User: A phenylalanine, flanked by a tyrosine and a valine along a helical stretch, marks this site on TusB, a sulfurtransferase from unclassified Gammaproteobacteria. How does a nanobody engage it?

The target sequence is: MTLHIITRSDTQSQSIHHCLSFIGENDILLFIEDGTYCILNNALSKQMHDKNIQCYYLQADLVARGLTTTNNTKVVDYRAFVTLTENHHPSQTWG

The starting nanobody, numbered sequentially along its chain, is: DVQLQASGGGSVQAGGSLRLSCVASQNISYYVLMGWYRQVPGSQRERVALILSSATDYAGSVEGRFTISRDNAKNSIYLQMNNLKPEDSAVYYCRALRRGVYWGQGTQVTVSS

Expert: Every structure and outcome here is a model's prediction, not an experimental measurement. The residue you mean is the target's Phe81. The binder's Leu97 lies against it and the nearby Val82 and Thr85, while binder Leu33 and Leu50 meet Val82 and Leu52 meets Tyr78. Around this nonpolar patch, binder Tyr37 and Arg47 engage target Glu86, and binder Asp57 and Arg99 pair with target Arg79 and Glu33, respectively. Each candidate is compared with the incumbent, the best design so far.

User: What do R99L and V101L do together in CDR3?

Expert: They are predicted to impair binding severely. Binder Arg99 forms a salt bridge with target Glu33 and a backbone hydrogen bond to Thr93, while Val101 touches Thr85. Leucine cannot supply that charge, but the candidate has no reliable placement, and neither replacement can be singled out.

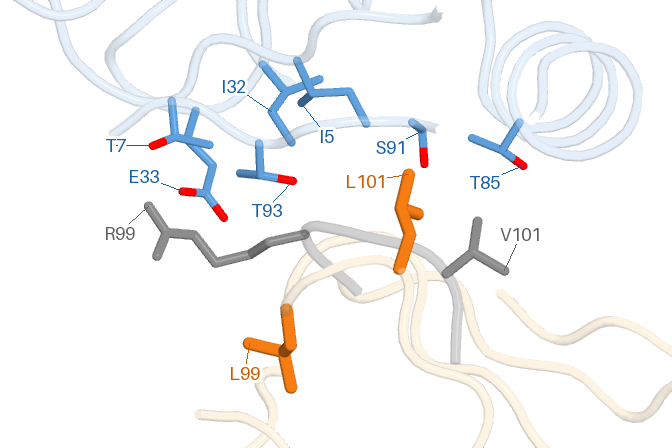
R99L and V101L near target Glu33, Thr85 and Thr93, with old side chains gray, new ones orange and target residues blue. These views use one predicted model apiece and draw its polar contacts as dashes; the text follows the consensus of the predictions, so the two can differ.

User: And D57G in CDR2 with L97V in CDR3?

Expert: This pair is also predicted to impair binding greatly. Glycine removes the carboxylate that pairs with target Arg79, and valine has less reach toward Phe81, Val82 and Thr85. Either loss could matter, and the model cannot place the candidate with confidence.

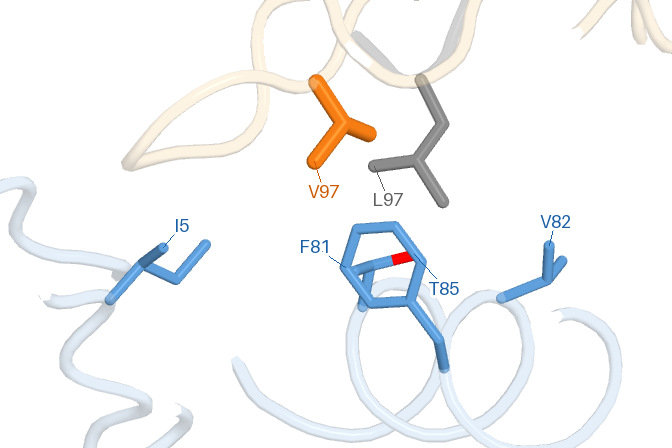
L97V beside target Ile5, Phe81, Val82 and Thr85.

User: What about D57S alone?

Expert: It is predicted to impair binding sharply. No dependable pose emerges, but serine is uncharged and shorter than aspartate, which suggests that the starting design relies on its salt bridge to target Arg79.

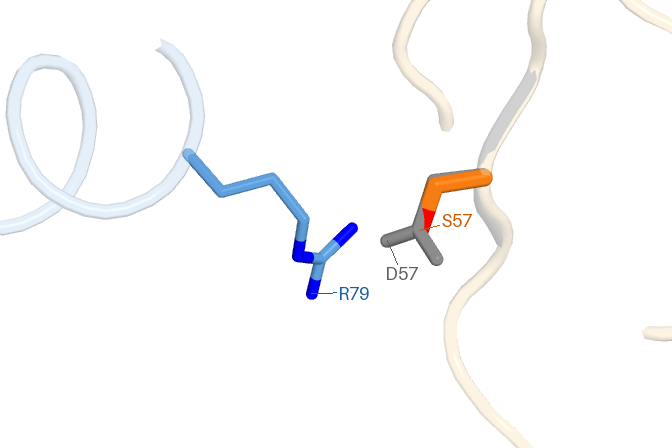
D57S near target Arg79.

User: How does L97R fare?

Expert: Arginine is predicted to impair binding, and its placement is uncertain. It puts a charge where leucine meets target Phe81, Val82 and Thr85, a largely nonpolar surface that probably offers little in return for stripping away water.

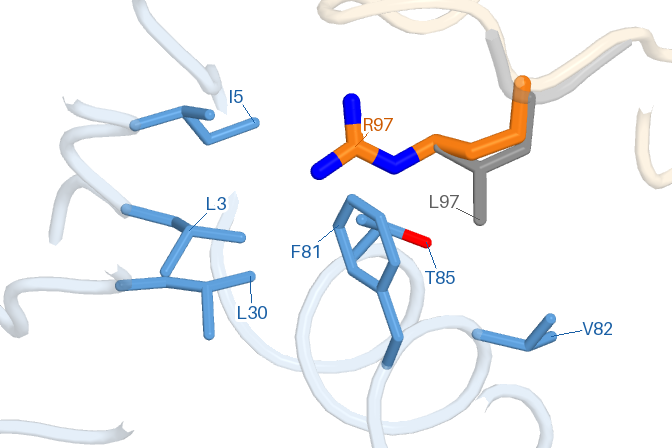
L97R near target Ile5, Phe81, Val82 and Thr85.

User: What if L52P is combined with L97F?

Expert: The combination is predicted to impair binding. Proline replaces the leucine touching target Tyr78 and constrains CDR2, while phenylalanine adds bulk at the contact with Phe81. Without a trustworthy pose, the cause stays open.

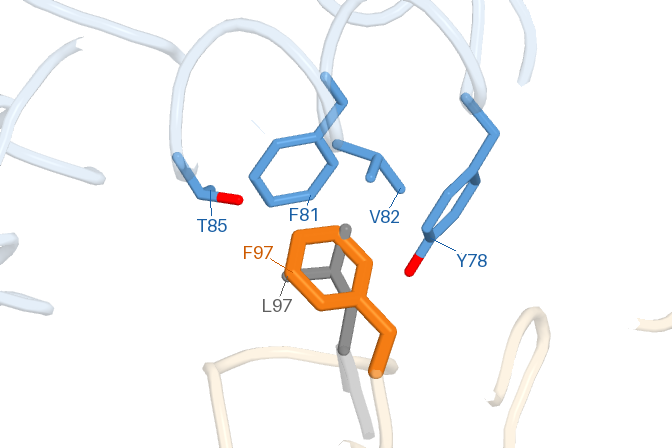
L97F with target Tyr78, Phe81, Val82 and Thr85.

User: And L97Y by itself?

Expert: Tyrosine is predicted to impair binding by a wide margin, again with no settled pose. Its rigid ring and hydroxyl may fit poorly where leucine meets target Phe81, Val82 and Thr85. The starting design remains the incumbent.

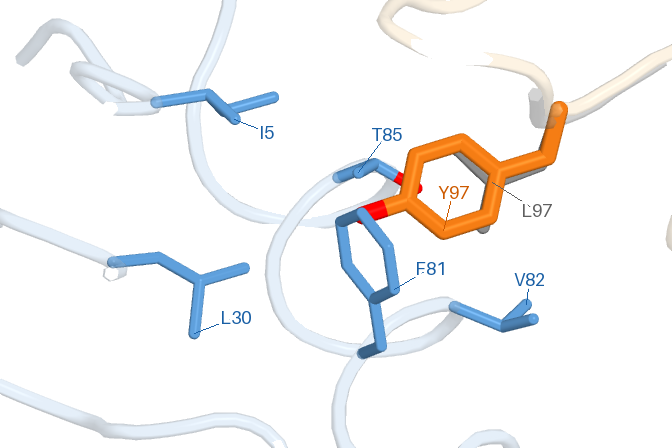
L97Y near target Ile5, Phe81, Val82 and Thr85.

User: What happens with L50F and L52F in CDR2?

Expert: They are predicted to improve binding greatly, and this candidate becomes the incumbent. Binder Phe50 keeps the contact with target Val82 and adds Tyr78 and Arg79, while Phe52 extends from Tyr78 to Phe81. The broad rings plausibly cover this aromatic patch more fully than leucines do.

The pose also shifts. Binder Arg47 settles against target Val82 and Glu86, and Ala55 reaches Tyr78. Some contacts are lost, including binder Leu97 with Val82 and Arg99 with Thr7, and Arg99 now holds the target through a backbone hydrogen bond to Thr93.

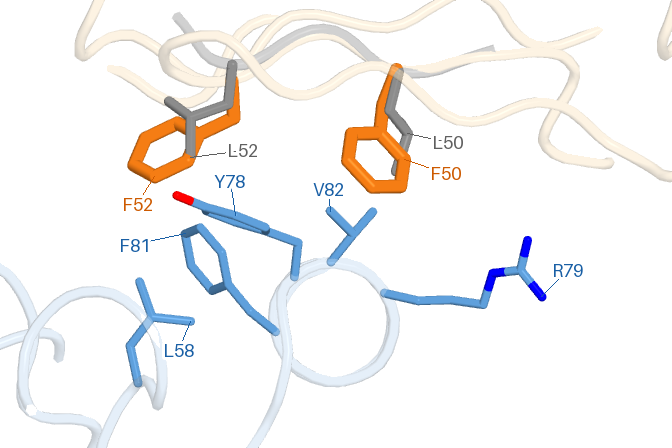
L50F and L52F with target Leu58, Tyr78, Arg79, Phe81 and Val82.

User: On that incumbent, what do F52E and R99N do?

Expert: They are predicted to impair binding. Glu52 still touches target Tyr78 but loses Phe81, while Asn99 keeps a backbone hydrogen bond to Thr93. The pose moves, and binder Phe50 leaves Tyr78. A carboxylate seems a poor partner for the rings, though this pair does not isolate its effect.

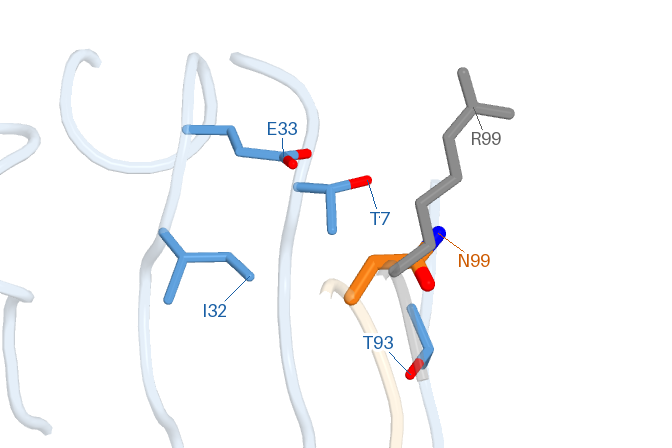
R99N near target Thr7, Ile32, Glu33 and Thr93.

User: How about F52L with R99H?

Expert: These too are predicted to impair binding. Leu52 retains target Tyr78 and Phe81, and His99 hydrogen-bonds to the backbone of Thr93. CDR3 gains backbone hydrogen bonds to Ser91 and Thr93, but binder Arg95 no longer rests against Thr85. Extra hydrogen bonds do not guarantee a better design.

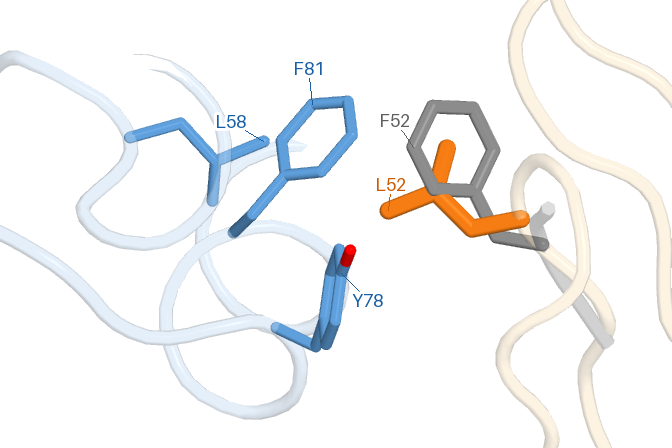
F52L beside target Leu58, Tyr78 and Phe81.

User: What does F50L do alone?

Expert: Restoring leucine is predicted to impair binding. It keeps target Val82 but gives up Tyr78 and Arg79. As the pose shifts, binder Phe52 loses Phe81 and Arg47 loses its close fit against Val82 and Glu86, so the ring at position 50 appears to help seat its neighbours.

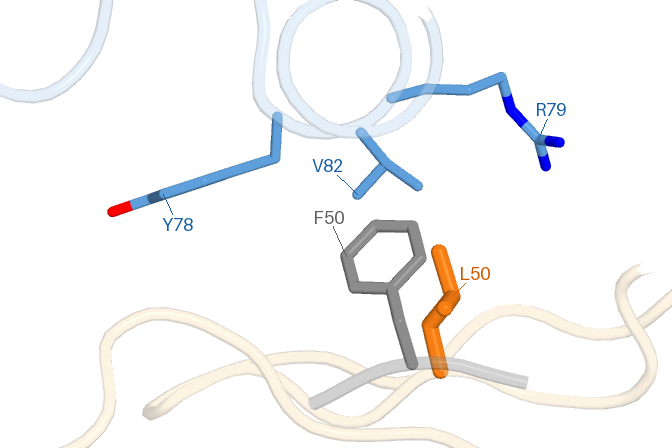
F50L with target Tyr78, Arg79 and Val82.

User: And T56P together with V101I?

Expert: The pair is predicted to impair binding heavily. Neither threonine nor proline at binder position 56 makes lasting contact with the target. Ile101 sits against target Thr85, which valine only grazes, while binder Arg95 loses its snug fit there. These small changes do not explain so large a drop.

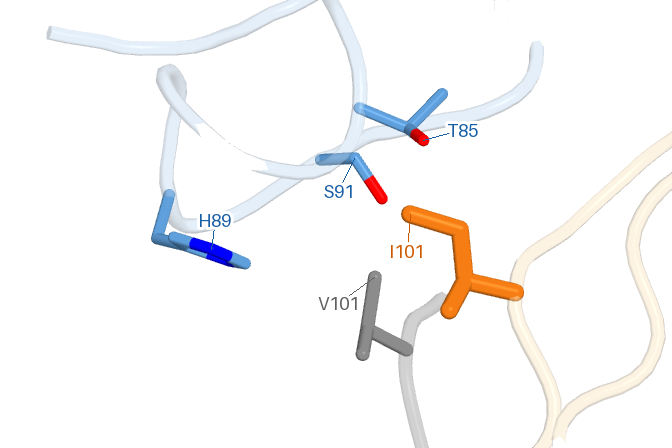
V101I near target Thr85, His89 and Ser91.

User: What about F52L with nothing else changed?

Expert: It is predicted to impair binding. Leucine still reaches target Tyr78 and Phe81, though presumably with less surface, and binder Arg95 again eases off Thr85. Since each single reversion does worse than the incumbent, both CDR2 phenylalanines appear to contribute.

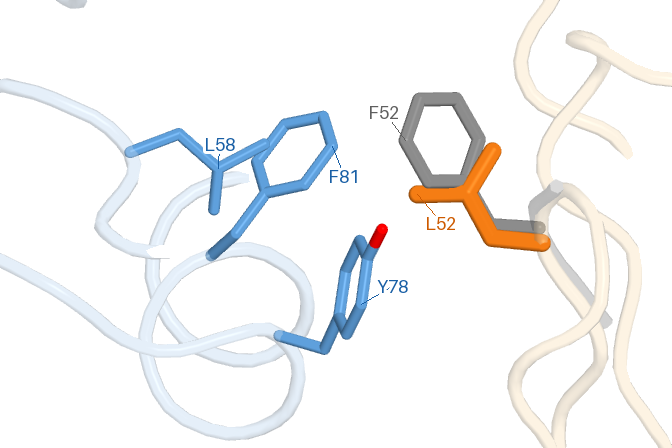
F52L near target Leu58, Tyr78 and Phe81.

User: How does L97N compare?

Expert: Asparagine is predicted to impair binding severely. It keeps target Thr85 and gains a hydrogen bond to Ser91, but loses Phe81, and binder Arg47 fits less closely against Glu86. The polar bond apparently cannot make up for the lost nonpolar contact.

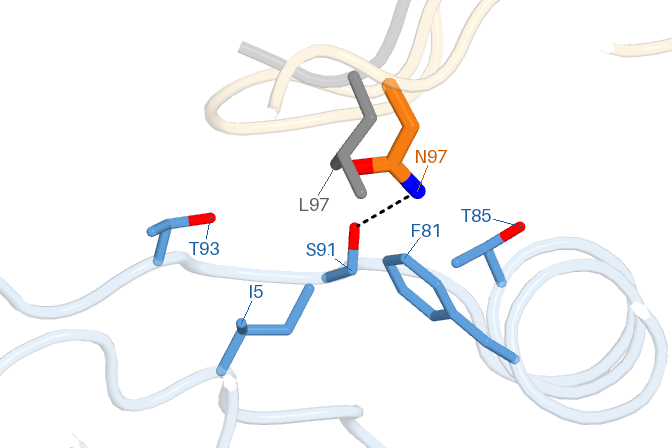
L97N among target Ile5, Phe81, Thr85, Ser91 and Thr93.

User: What does L33M do in CDR1?

Expert: It is predicted to impair binding. In the incumbent, Leu33 touches both target Phe81 and Val82, whereas methionine holds only Val82, and binder Arg95 loosens from Thr85. The flexible, unbranched chain may fill this space less well.

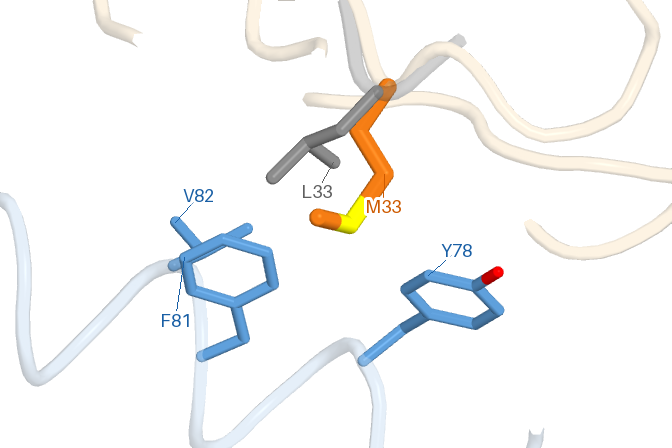
L33M beside target Tyr78, Phe81 and Val82.

User: And L33I with R99K?

Expert: Together they are predicted to impair binding greatly. Ile33 keeps target Phe81 and Val82, and Lys99 keeps a backbone hydrogen bond to Thr93. The losses lie elsewhere, with binder Phe52 leaving Phe81 and Arg95 loosening from Thr85. Even conservative replacements can unsettle their neighbours, though the blame cannot be divided here.

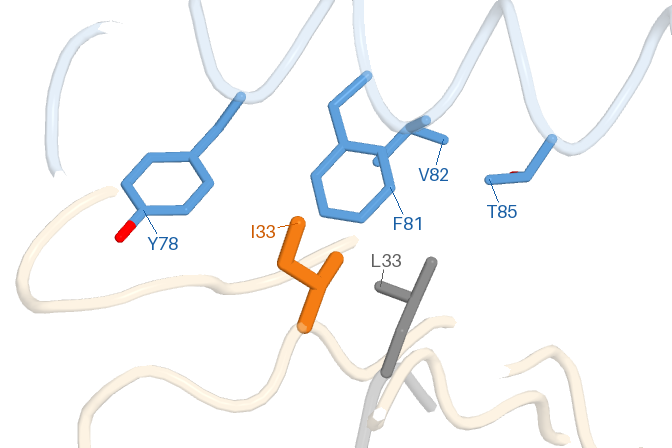
L33I with target Tyr78, Phe81, Val82 and Thr85.

User: What is the outcome for L97I?

Expert: Isoleucine is predicted to impair binding. It retains target Thr85 but loses Phe81, despite a new backbone hydrogen bond from binder Arg98 to Thr93. Isoleucine is as large as leucine but branches nearer the backbone, so shape seems to matter along with hydrophobicity. The incumbent still carries only L50F and L52F.

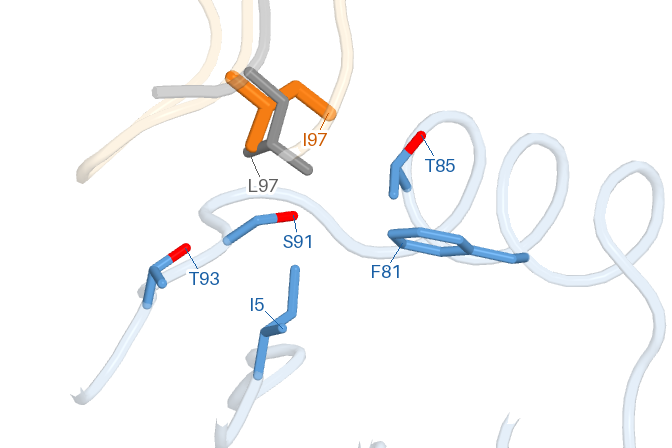
L97I near target Ile5, Phe81, Thr85, Ser91 and Thr93.

User: What does S53R do in CDR2?

Expert: It is predicted to improve binding, and the replacement joins the incumbent. Serine only brushes target Tyr78, while arginine hydrogen-bonds to it and forms a salt bridge with Asp61. The long, positive side chain seems to reach a new partner without costing existing contacts.

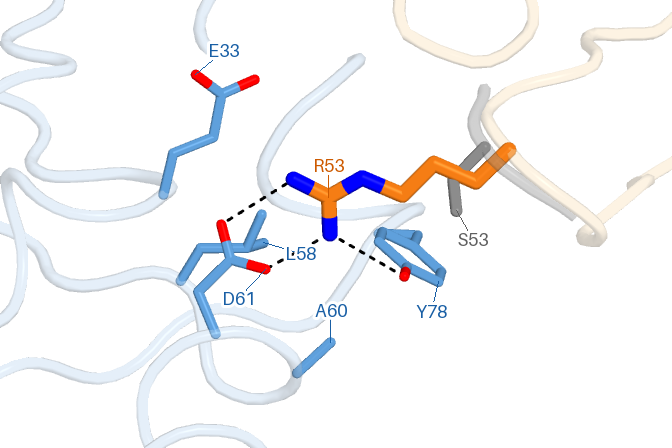
S53R with target Leu58, Ala60, Asp61 and Tyr78.

User: And R99S in CDR3?

Expert: It is predicted to leave binding about the same, so the incumbent stays. Arg99 makes backbone hydrogen bonds with target Thr93, whereas serine only skims Ser91, Gln92 and Thr93, and binder Leu97 loses Thr85. The arginine therefore seems dispensable in this pose, although the contacts do not explain why those losses cost so little.

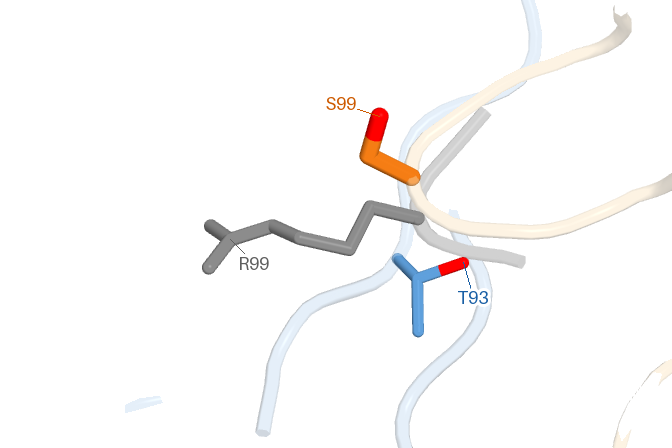
R99S beside target Thr93.

User: Which design comes out best overall?

Expert: The one carrying L50F, L52F and S53R. It is predicted to improve binding greatly over the start, and its interface is modelled with confidence.

Its sequence is: DVQLQASGGGSVQAGGSLRLSCVASQNISYYVLMGWYRQVPGSQRERVAFIFRSATDYAGSVEGRFTISRDNAKNSIYLQMNNLKPEDSAVYYCRALRRGVYWGQGTQVTVSS

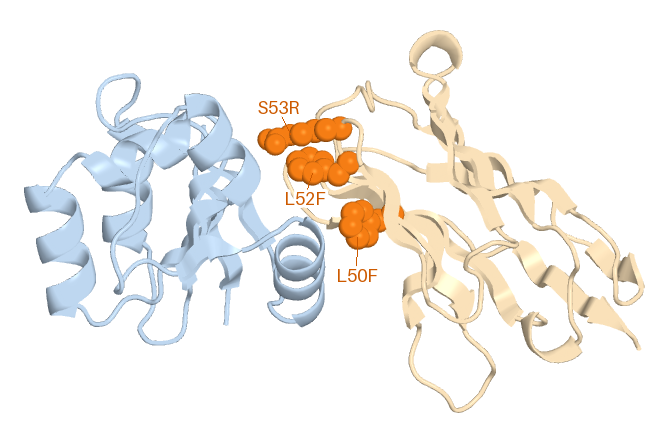
The whole final complex, with the target pale blue, the binder pale orange and the side chains that differ from the start shown as orange spheres.

User: So what does this target want from a binder?

Expert: The predictions favor close nonpolar coverage of target Tyr78, Phe81 and Val82. That means phenylalanines at binder positions 50 and 52, leucine at 33, and leucine at 97, which also reaches target Ile5 and Thr85.

Around that core, they favor complementary charges: binder Arg53 for target Asp61, and binder Asp57 for target Arg79. Binder Tyr37 and Arg47 engage Glu86, and Arg95 hydrogen-bonds to Thr85, though no replacement tests those positions. Position 99 tolerates serine once the CDR2 replacements are in place.

They disfavor shrinking either phenylalanine to leucine, removing the charge at 57, using methionine at 33, or putting a polar, charged, aromatic or beta-branched side chain at 97. Above all, they favor keeping contact with target Phe81 over trading it for a hydrogen bond at the edge of the site.